Editing a nanobody against a Macrococcus PepSY domain protein

The target is a PepSY domain-containing protein from Macrococcus, possibly just one domain of it, and the binder is a nanobody of 124 residues.

Target sequence: MNKKWWIGSSIVVAALVAGYLFSRRYRLMNPELLLEDMKKKFNGVESSFIVYTPERYKKFGVETQVYRGGVTTNFDNYKEEFEFIVDAYTGQLIDCVEMTHEN

Starting design: QVQLQESGGGLVQAGGSLRLSCAASGRTPSLLTMGWFRQAPGKEREFVAAVSRIDGITYYADSVKGRFTISRDNAKNTVFLQMNSLKPEDTAVYYCAGGKRISGPRDPDYYAYWGKGTQVTVSS

Numbering runs sequentially along each chain, without an antibody scheme. In the starting design, CDR3 lies along a target strand, with backbone hydrogen bonds from binder I102 to target C96 and from binder K100 to target E98. Binder K100 and R101 also form salt bridges with target E98 and D95. In CDR1, L32 rests on the target's F82, C96 and V97, while R27 and S30 reach its Y78 and E80. In CDR2, I54 sits against the target's K41, F42 and L93.

Every structure and outcome here is computed, and none has experimental confirmation. Each trial edits the incumbent, the best design so far, and is compared with it. Edited residues are always the binder's, and the partners they touch are the target's.

Trial 1. S30T/L32R changes a serine whose backbone bonds to target E80 and a leucine resting on F82, C96 and V97. The thing to know about this pair is that it greatly weakens the predicted interaction. The variant cannot be placed reliably, so its contacts are unknown. A charged arginine probably suits that nonpolar patch poorly, though S30T may contribute.

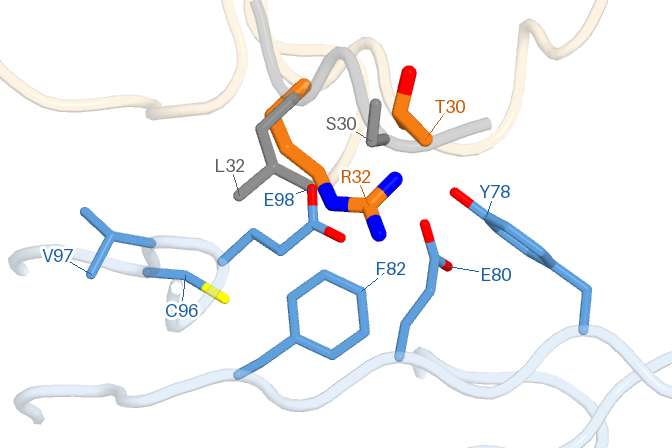
S30T/L32R near target E80, F82, C96 and V97, with old side chains gray, new ones orange and target residues blue. Each close-up shows one of several predicted models, with close polar atoms joined by dashes; the text goes by what most predictions agree on, which may be fewer bonds.

Trial 2. R101G/I102M replaces the arginine paired with target D95 and the isoleucine lying against L93, D95 and C96. If we introduce these edits, we see looser predicted binding. No dependable arrangement of the complex emerges. Flexible glycine beside a longer methionine may unsettle the stretch that follows the target strand.

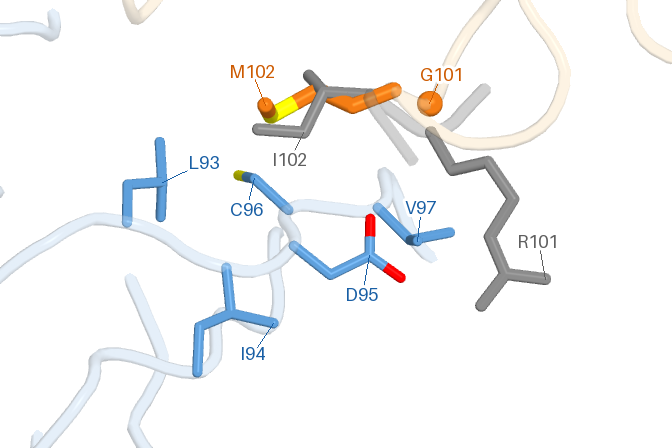
R101G/I102M beside the target stretch from L93 to V97.

Trial 3. P29N/S52N changes a proline that only grazes target Y78 and E80, and a serine with no lasting partner. In the modelled complex, this variant binds more favorably than the incumbent, and both edits are carried forward. N29 hydrogen bonds to T73 and leans on F75, while binder R27 gains a salt bridge to E80. N52 still has no regular contact, so the new amide at 29 is the likelier cause, though it is not tested alone.

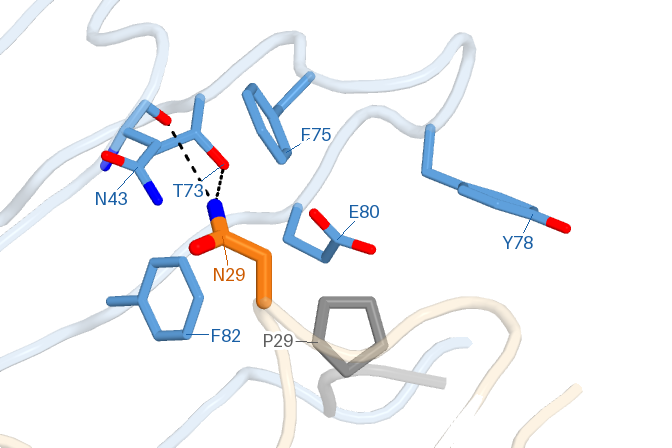
P29N with target N43, T73, F75, Y78, E80 and F82.

Trial 4. I54Q/K100V alters the isoleucine against target K41, F42 and L93, and the lysine paired with E98. With these edits, the predicted association seems to deteriorate. Q54 adds hydrogen bonds to K41 and reaches M38, and binder R27 picks up a salt bridge to E98. V100 keeps only the backbone link to E98. Losing the lysine's contacts, or setting a polar amide on nonpolar residues, may outweigh the gains.

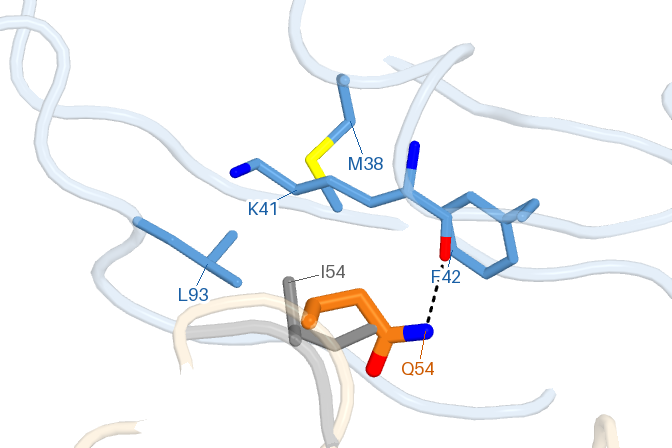
I54Q among target M38, K41, F42 and L93.

Trial 5. S30Y/R101S changes a serine now resting against target E98 and the arginine that meets D95 and V97. The pair weakens the predicted interaction. Y30 still touches E98, and S101 trades the salt bridge for a hydrogen bond to D95, while binder S103 loses its backbone bond to D95. The bulky tyrosine finds no new partner, and the hold on D95 may be poorer.

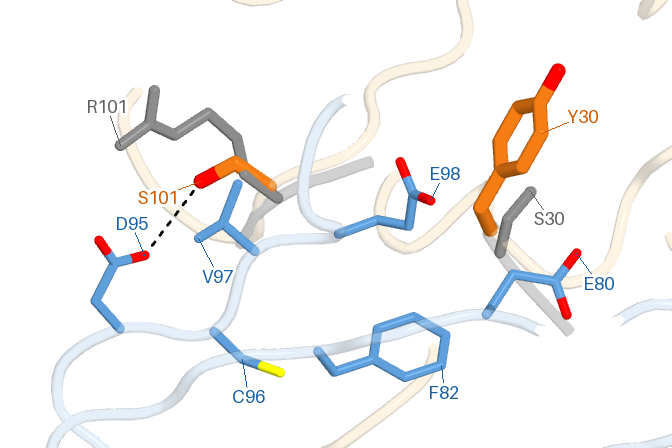
S30Y/R101S near target E80, F82, D95, V97 and E98.

Trial 6. S30G/S103K removes the serine against target E98 and the serine hydrogen bonded to D95. If we introduce both, predicted binding holds about steady, and the incumbent stays. G30 makes only faint contact, and K103 rests against D95 without a salt bridge. Binder I54 gains contact with M38 and a backbone bond to K41. Either the serines matter little here, or such gains offset their loss.

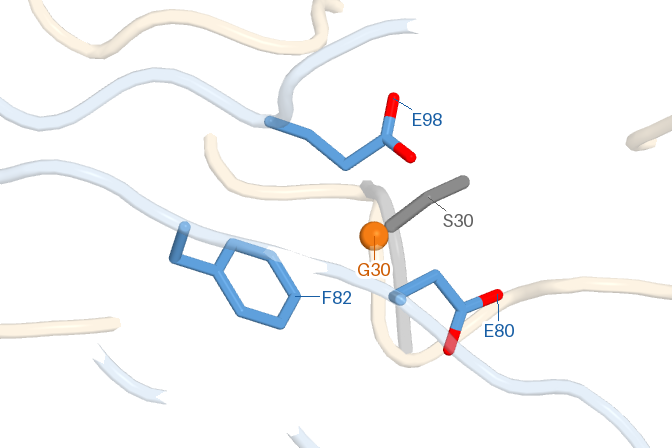
S30G near target E80, F82 and E98.

Trial 7. L32H/R101D changes the leucine on target F82, C96 and V97, and the arginine bridging to D95. In simulations, this variant binds far less favorably than the incumbent. Its position on the target is too uncertain to read contacts from. Both edits are plausible culprits, since histidine brings polarity to a greasy patch and aspartate puts a negative charge near D95.

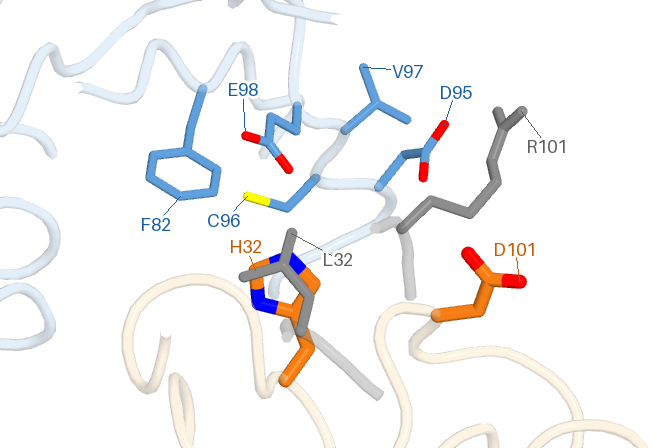
L32H/R101D with target F82, D95, C96, V97 and E98.

Trial 8. R27L/R101Y replaces the arginine touching target Y78 and E80 and the arginine touching D95 and V97. With this pair, the modelled association seems to deteriorate sharply. The complex settles into no trustworthy arrangement. Removing salt bridges from both loops at once could be responsible, as could a poor fit for either new side chain.

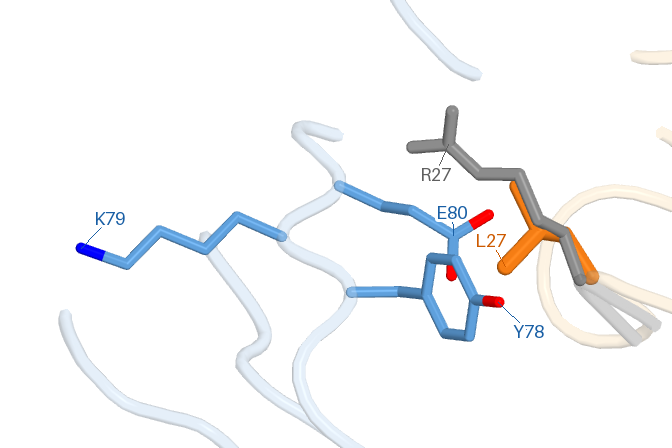
R27L beside target Y78, K79 and E80.

Trial 9. N29D/R101G changes the asparagine that meets target T73 and F75, and again the arginine paired with D95. The thing to know is that these edits leave the predicted interaction about where it was, so neither is kept. D29 and G101 only brush the target, and binder S103 loses its backbone bond to D95. The contacts do not explain this tolerance. It suggests that the R101 salt bridge is dispensable and that I102M contributed to the loss in trial 2.

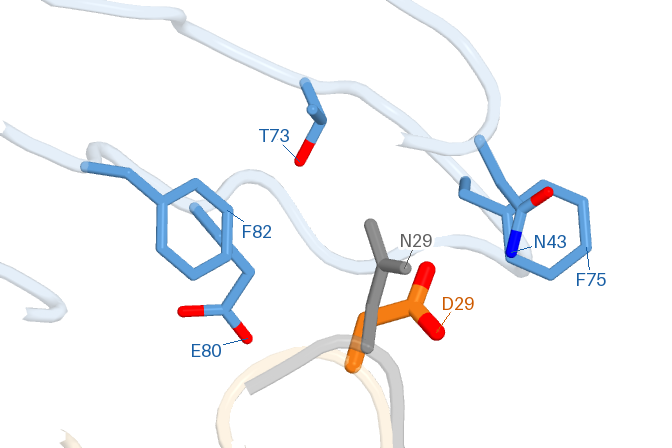
N29D near target N43, T73, F75, E80 and F82.

Trial 10. R101N/S103D replaces the arginine and serine that both bond to target D95. If we introduce this pair, we can expect looser binding. Both new residues are nearly out of contact, and binder K100 loses its salt bridge to E98, although binder N29 and I54 gain contacts. Since glycine was tolerated at 101, repulsion between binder D103 and target D95 is a reasonable suspect.

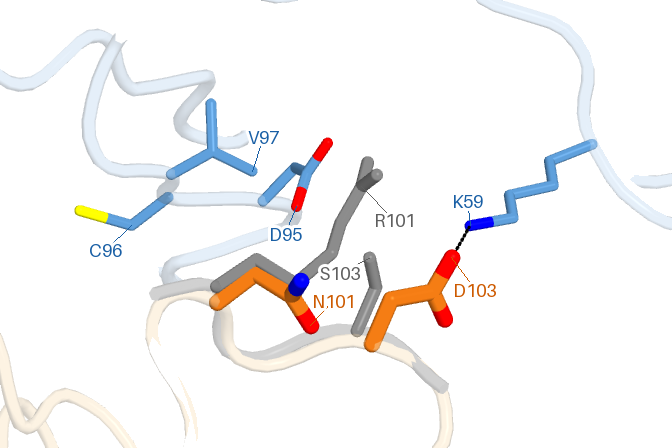
R101N/S103D with target K59, D95, C96 and V97.

Trial 11. K100I/I102L edits the residues whose backbones pair with target E98 and C96. The modelled variant binds less favorably than the incumbent. Both backbone links survive, but I100 cannot form the salt bridge and L102 no longer touches D95. Binder D55 gains a salt bridge to K41, apparently too little to make up for a poorer side-chain fit along the strand.

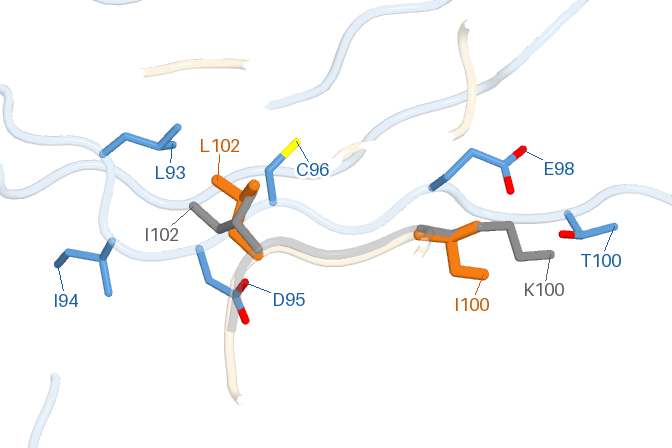
K100I/I102L along target L93, I94, D95, C96 and E98.

Trial 12. I54L/I102T changes the isoleucine on target K41, F42 and L93, and the isoleucine on L93, D95 and C96. With these edits, the predicted association seems to improve, and both join the incumbent. L54 keeps the old partners, reaches C96 and makes a backbone bond to K41. T102 retains the backbone pairing and adds hydrogen bonds to D95 and the C96 backbone, while binder R27 gains a salt bridge to E98. Threonine plausibly suits an exposed strand edge, being branched like isoleucine but able to hydrogen bond. Either edit could carry the gain.

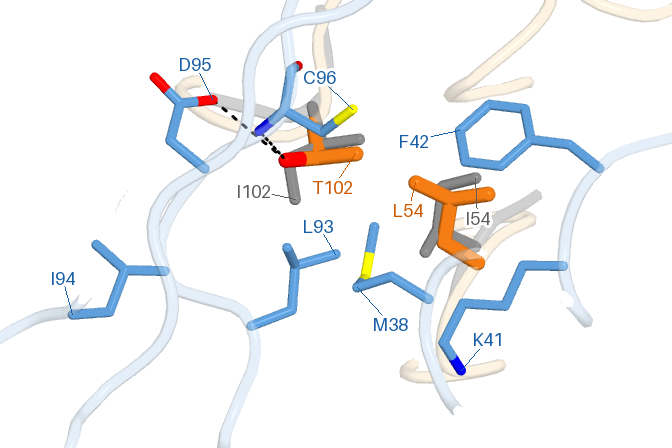
I54L/I102T with target K41, F42, L93, D95 and C96.

Trial 13. L32I/K100M alters the leucine on target F82, C96 and V97, and the lysine bridging to E98. These edits greatly weaken the predicted interaction. I32 touches the same residues, M100 keeps its hold on E98 apart from the salt bridge, and binder S103 loses its backbone bond to D95. Such modest changes hardly explain so large a drop, though isoleucine's earlier branch point may fit the patch badly.

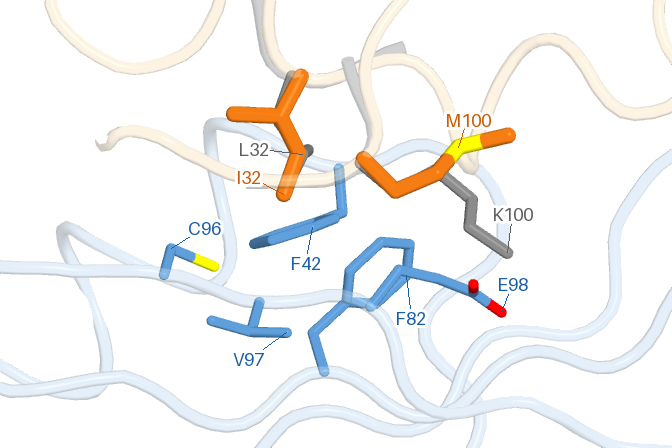
L32I/K100M near target F42, F82, C96, V97 and E98.

Trial 14. R27G/T33V removes an arginine that touches target Y78 and bridges to E80 and E98, and changes a threonine with no regular partner. If we introduce the pair, we see tighter predicted binding, and both edits are carried forward. G27 only skims the target, and V33 makes no lasting contact. Binder N29 now lies against F42 and N43, and binder S30 hydrogen bonds to E98, while binder K100 loses its salt bridge and S103 its bonds to D95. Glycine may let CDR1 settle more snugly, or valine may help from within the nanobody.

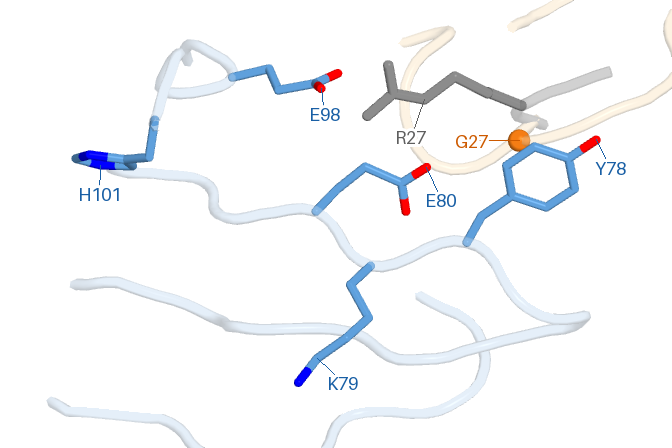
R27G near target Y78, K79, E80 and E98.

Trial 15. R101Q/T102N changes an arginine now touching only target V97 and the threonine bonded to D95 and C96. In simulations, this variant binds far less favorably than the incumbent. Q101 still touches V97, and N102 keeps the bonds to C96 but loses the one to D95. Binder S30 gains a bond to E80. Threonine's hydroxyl and strand-friendly shape may be what is missed, though the contacts change little for a loss this size.

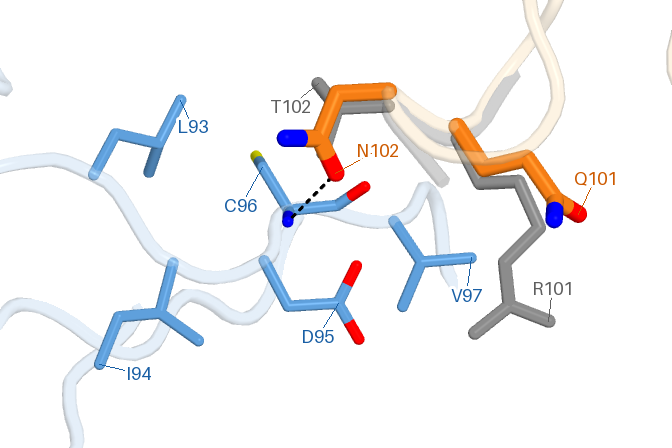
R101Q/T102N along the target strand through D95, C96 and V97.

Trial 16. G27N/N29D changes the glycine skimming target Y78 and E80, and the asparagine that now contacts F42, N43, T73 and F82. With this pair, the predicted association seems to deteriorate. N27 meets Y78 and bonds to E80, and CDR3 regains polar links to D95 and E98. But D29 holds only a hydrogen bond to N43, and binder S30 and L32 lose their links to E98 and F42, respectively. Aspartate was tolerated in trial 9, so it may cost more now that N29 is better seated.

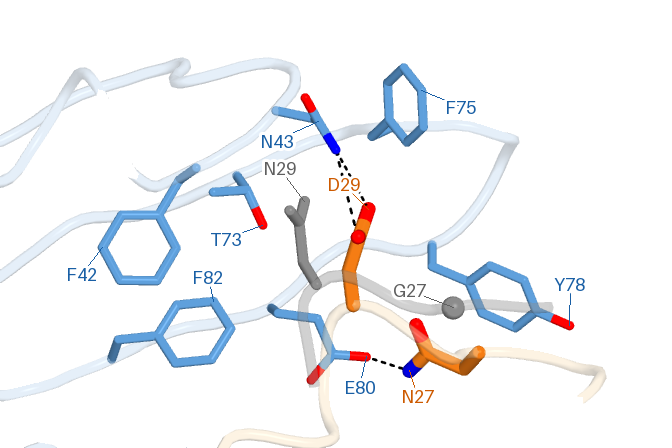
G27N/N29D with target F42, N43, T73, Y78, E80 and F82.

Trial 17. N29G/N52D changes that same well-connected asparagine and another that just grazes target L93. The thing to know about this pair is that it greatly weakens the predicted interaction. G29 is almost out of contact, and D52 has no steady partner. Binder S30 shifts its hydrogen bonding from E98 to E80, binder L32 leaves F42, and binder R53 loses a bond to the K41 backbone. The N29 side chain probably anchors CDR1, though the new charge at 52 may also disturb CDR2.

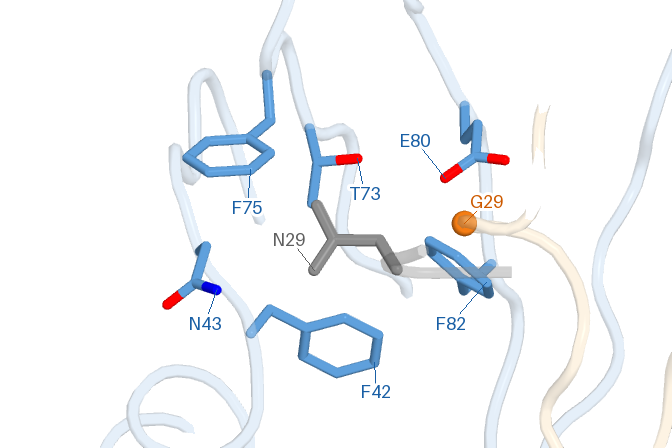
N29G near target F42, N43, T73, F75, E80 and F82.

Trial 18. L32V/L54F edits the leucine on target F42, F82, C96 and V97, and the leucine on K41, F42, L93 and C96. If we introduce both, we can expect much looser binding. V32 reaches only F82, while F54 keeps the old contacts and adds M38. CDR3 regains polar links, but CDR1 loses contacts with N43 and E98. Valine is probably too short to fill the patch, and the larger ring may crowd its neighbors.

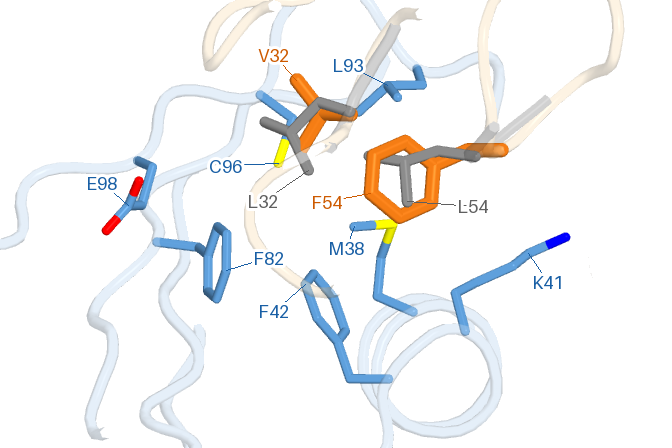
L32V/L54F among target M38, K41, F42, F82, L93 and C96.

Trial 19. L32F/K100H changes the leucine on target F42, F82, C96 and V97, and the lysine lying along E98. The modelled variant binds far less favorably than the incumbent. Both new residues keep the old partners, but binder L54 loses contact with F42 and binder S30 its bond to E98. The bulkier phenylalanine may push nearby residues out of place, though histidine could share the blame.

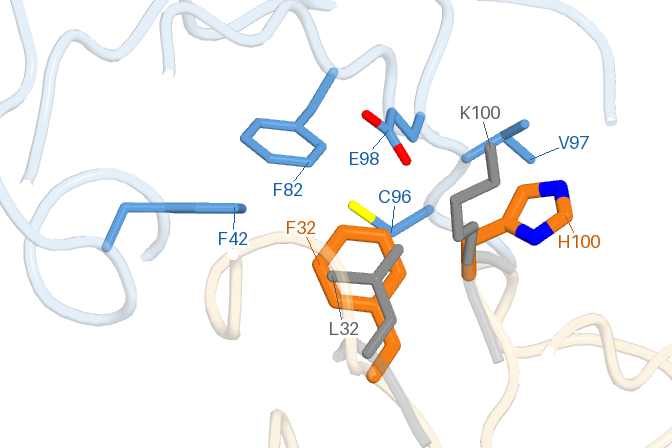
L32F/K100H with target F42, F82, C96, V97 and E98.

The best design overall comes from trial 14 and carries R27G/P29N/T33V/S52N/I54L/I102T. It is predicted to bind far better than the starting design, and its interface is modelled with confidence.

Final design: QVQLQESGGGLVQAGGSLRLSCAASGGTNSLLVMGWFRQAPGKEREFVAAVNRLDGITYYADSVKGRFTISRDNAKNTVFLQMNSLKPEDTAVYYCAGGKRTSGPRDPDYYAYWGKGTQVTVSS

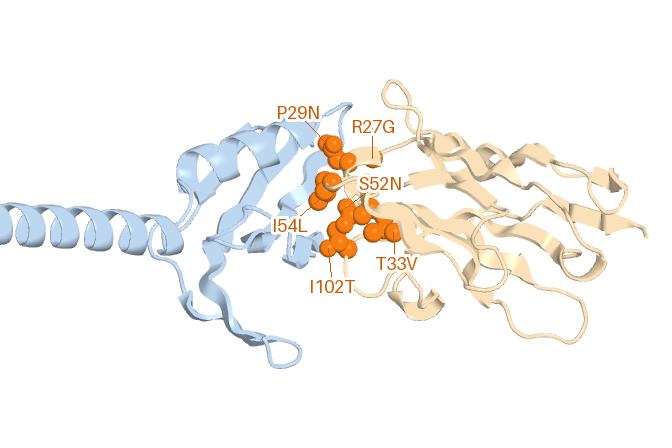
The whole final complex, with the target pale blue, the binder pale orange and side chains that differ from the start as orange spheres.

The predictions favor a binder that covers the target's nonpolar patch of F42, F82, L93, C96 and V97 with leucines at 32 and 54. Position 32 looks the most exacting, since every variant that changes it fares far worse, although each carries a second edit. Along the target strand, they favor backbone pairing from binder positions 100 and 102 to E98 and C96, with lysine at 100 and a threonine at 102 that also bonds to D95.

In CDR1, the predictions favor asparagine at 29, bonded to target N43 and T73, along with glycine at 27 and a serine at 30 that reaches E98. Salt bridges appear to matter less than fit, because the final interface has none. The changes to avoid, on this paired evidence, are a polar or differently shaped side chain at 32, glutamine or phenylalanine at 54, replacing K100, stripping N29 of its side chain, and placing aspartate at 101 or 103 near the target's D95.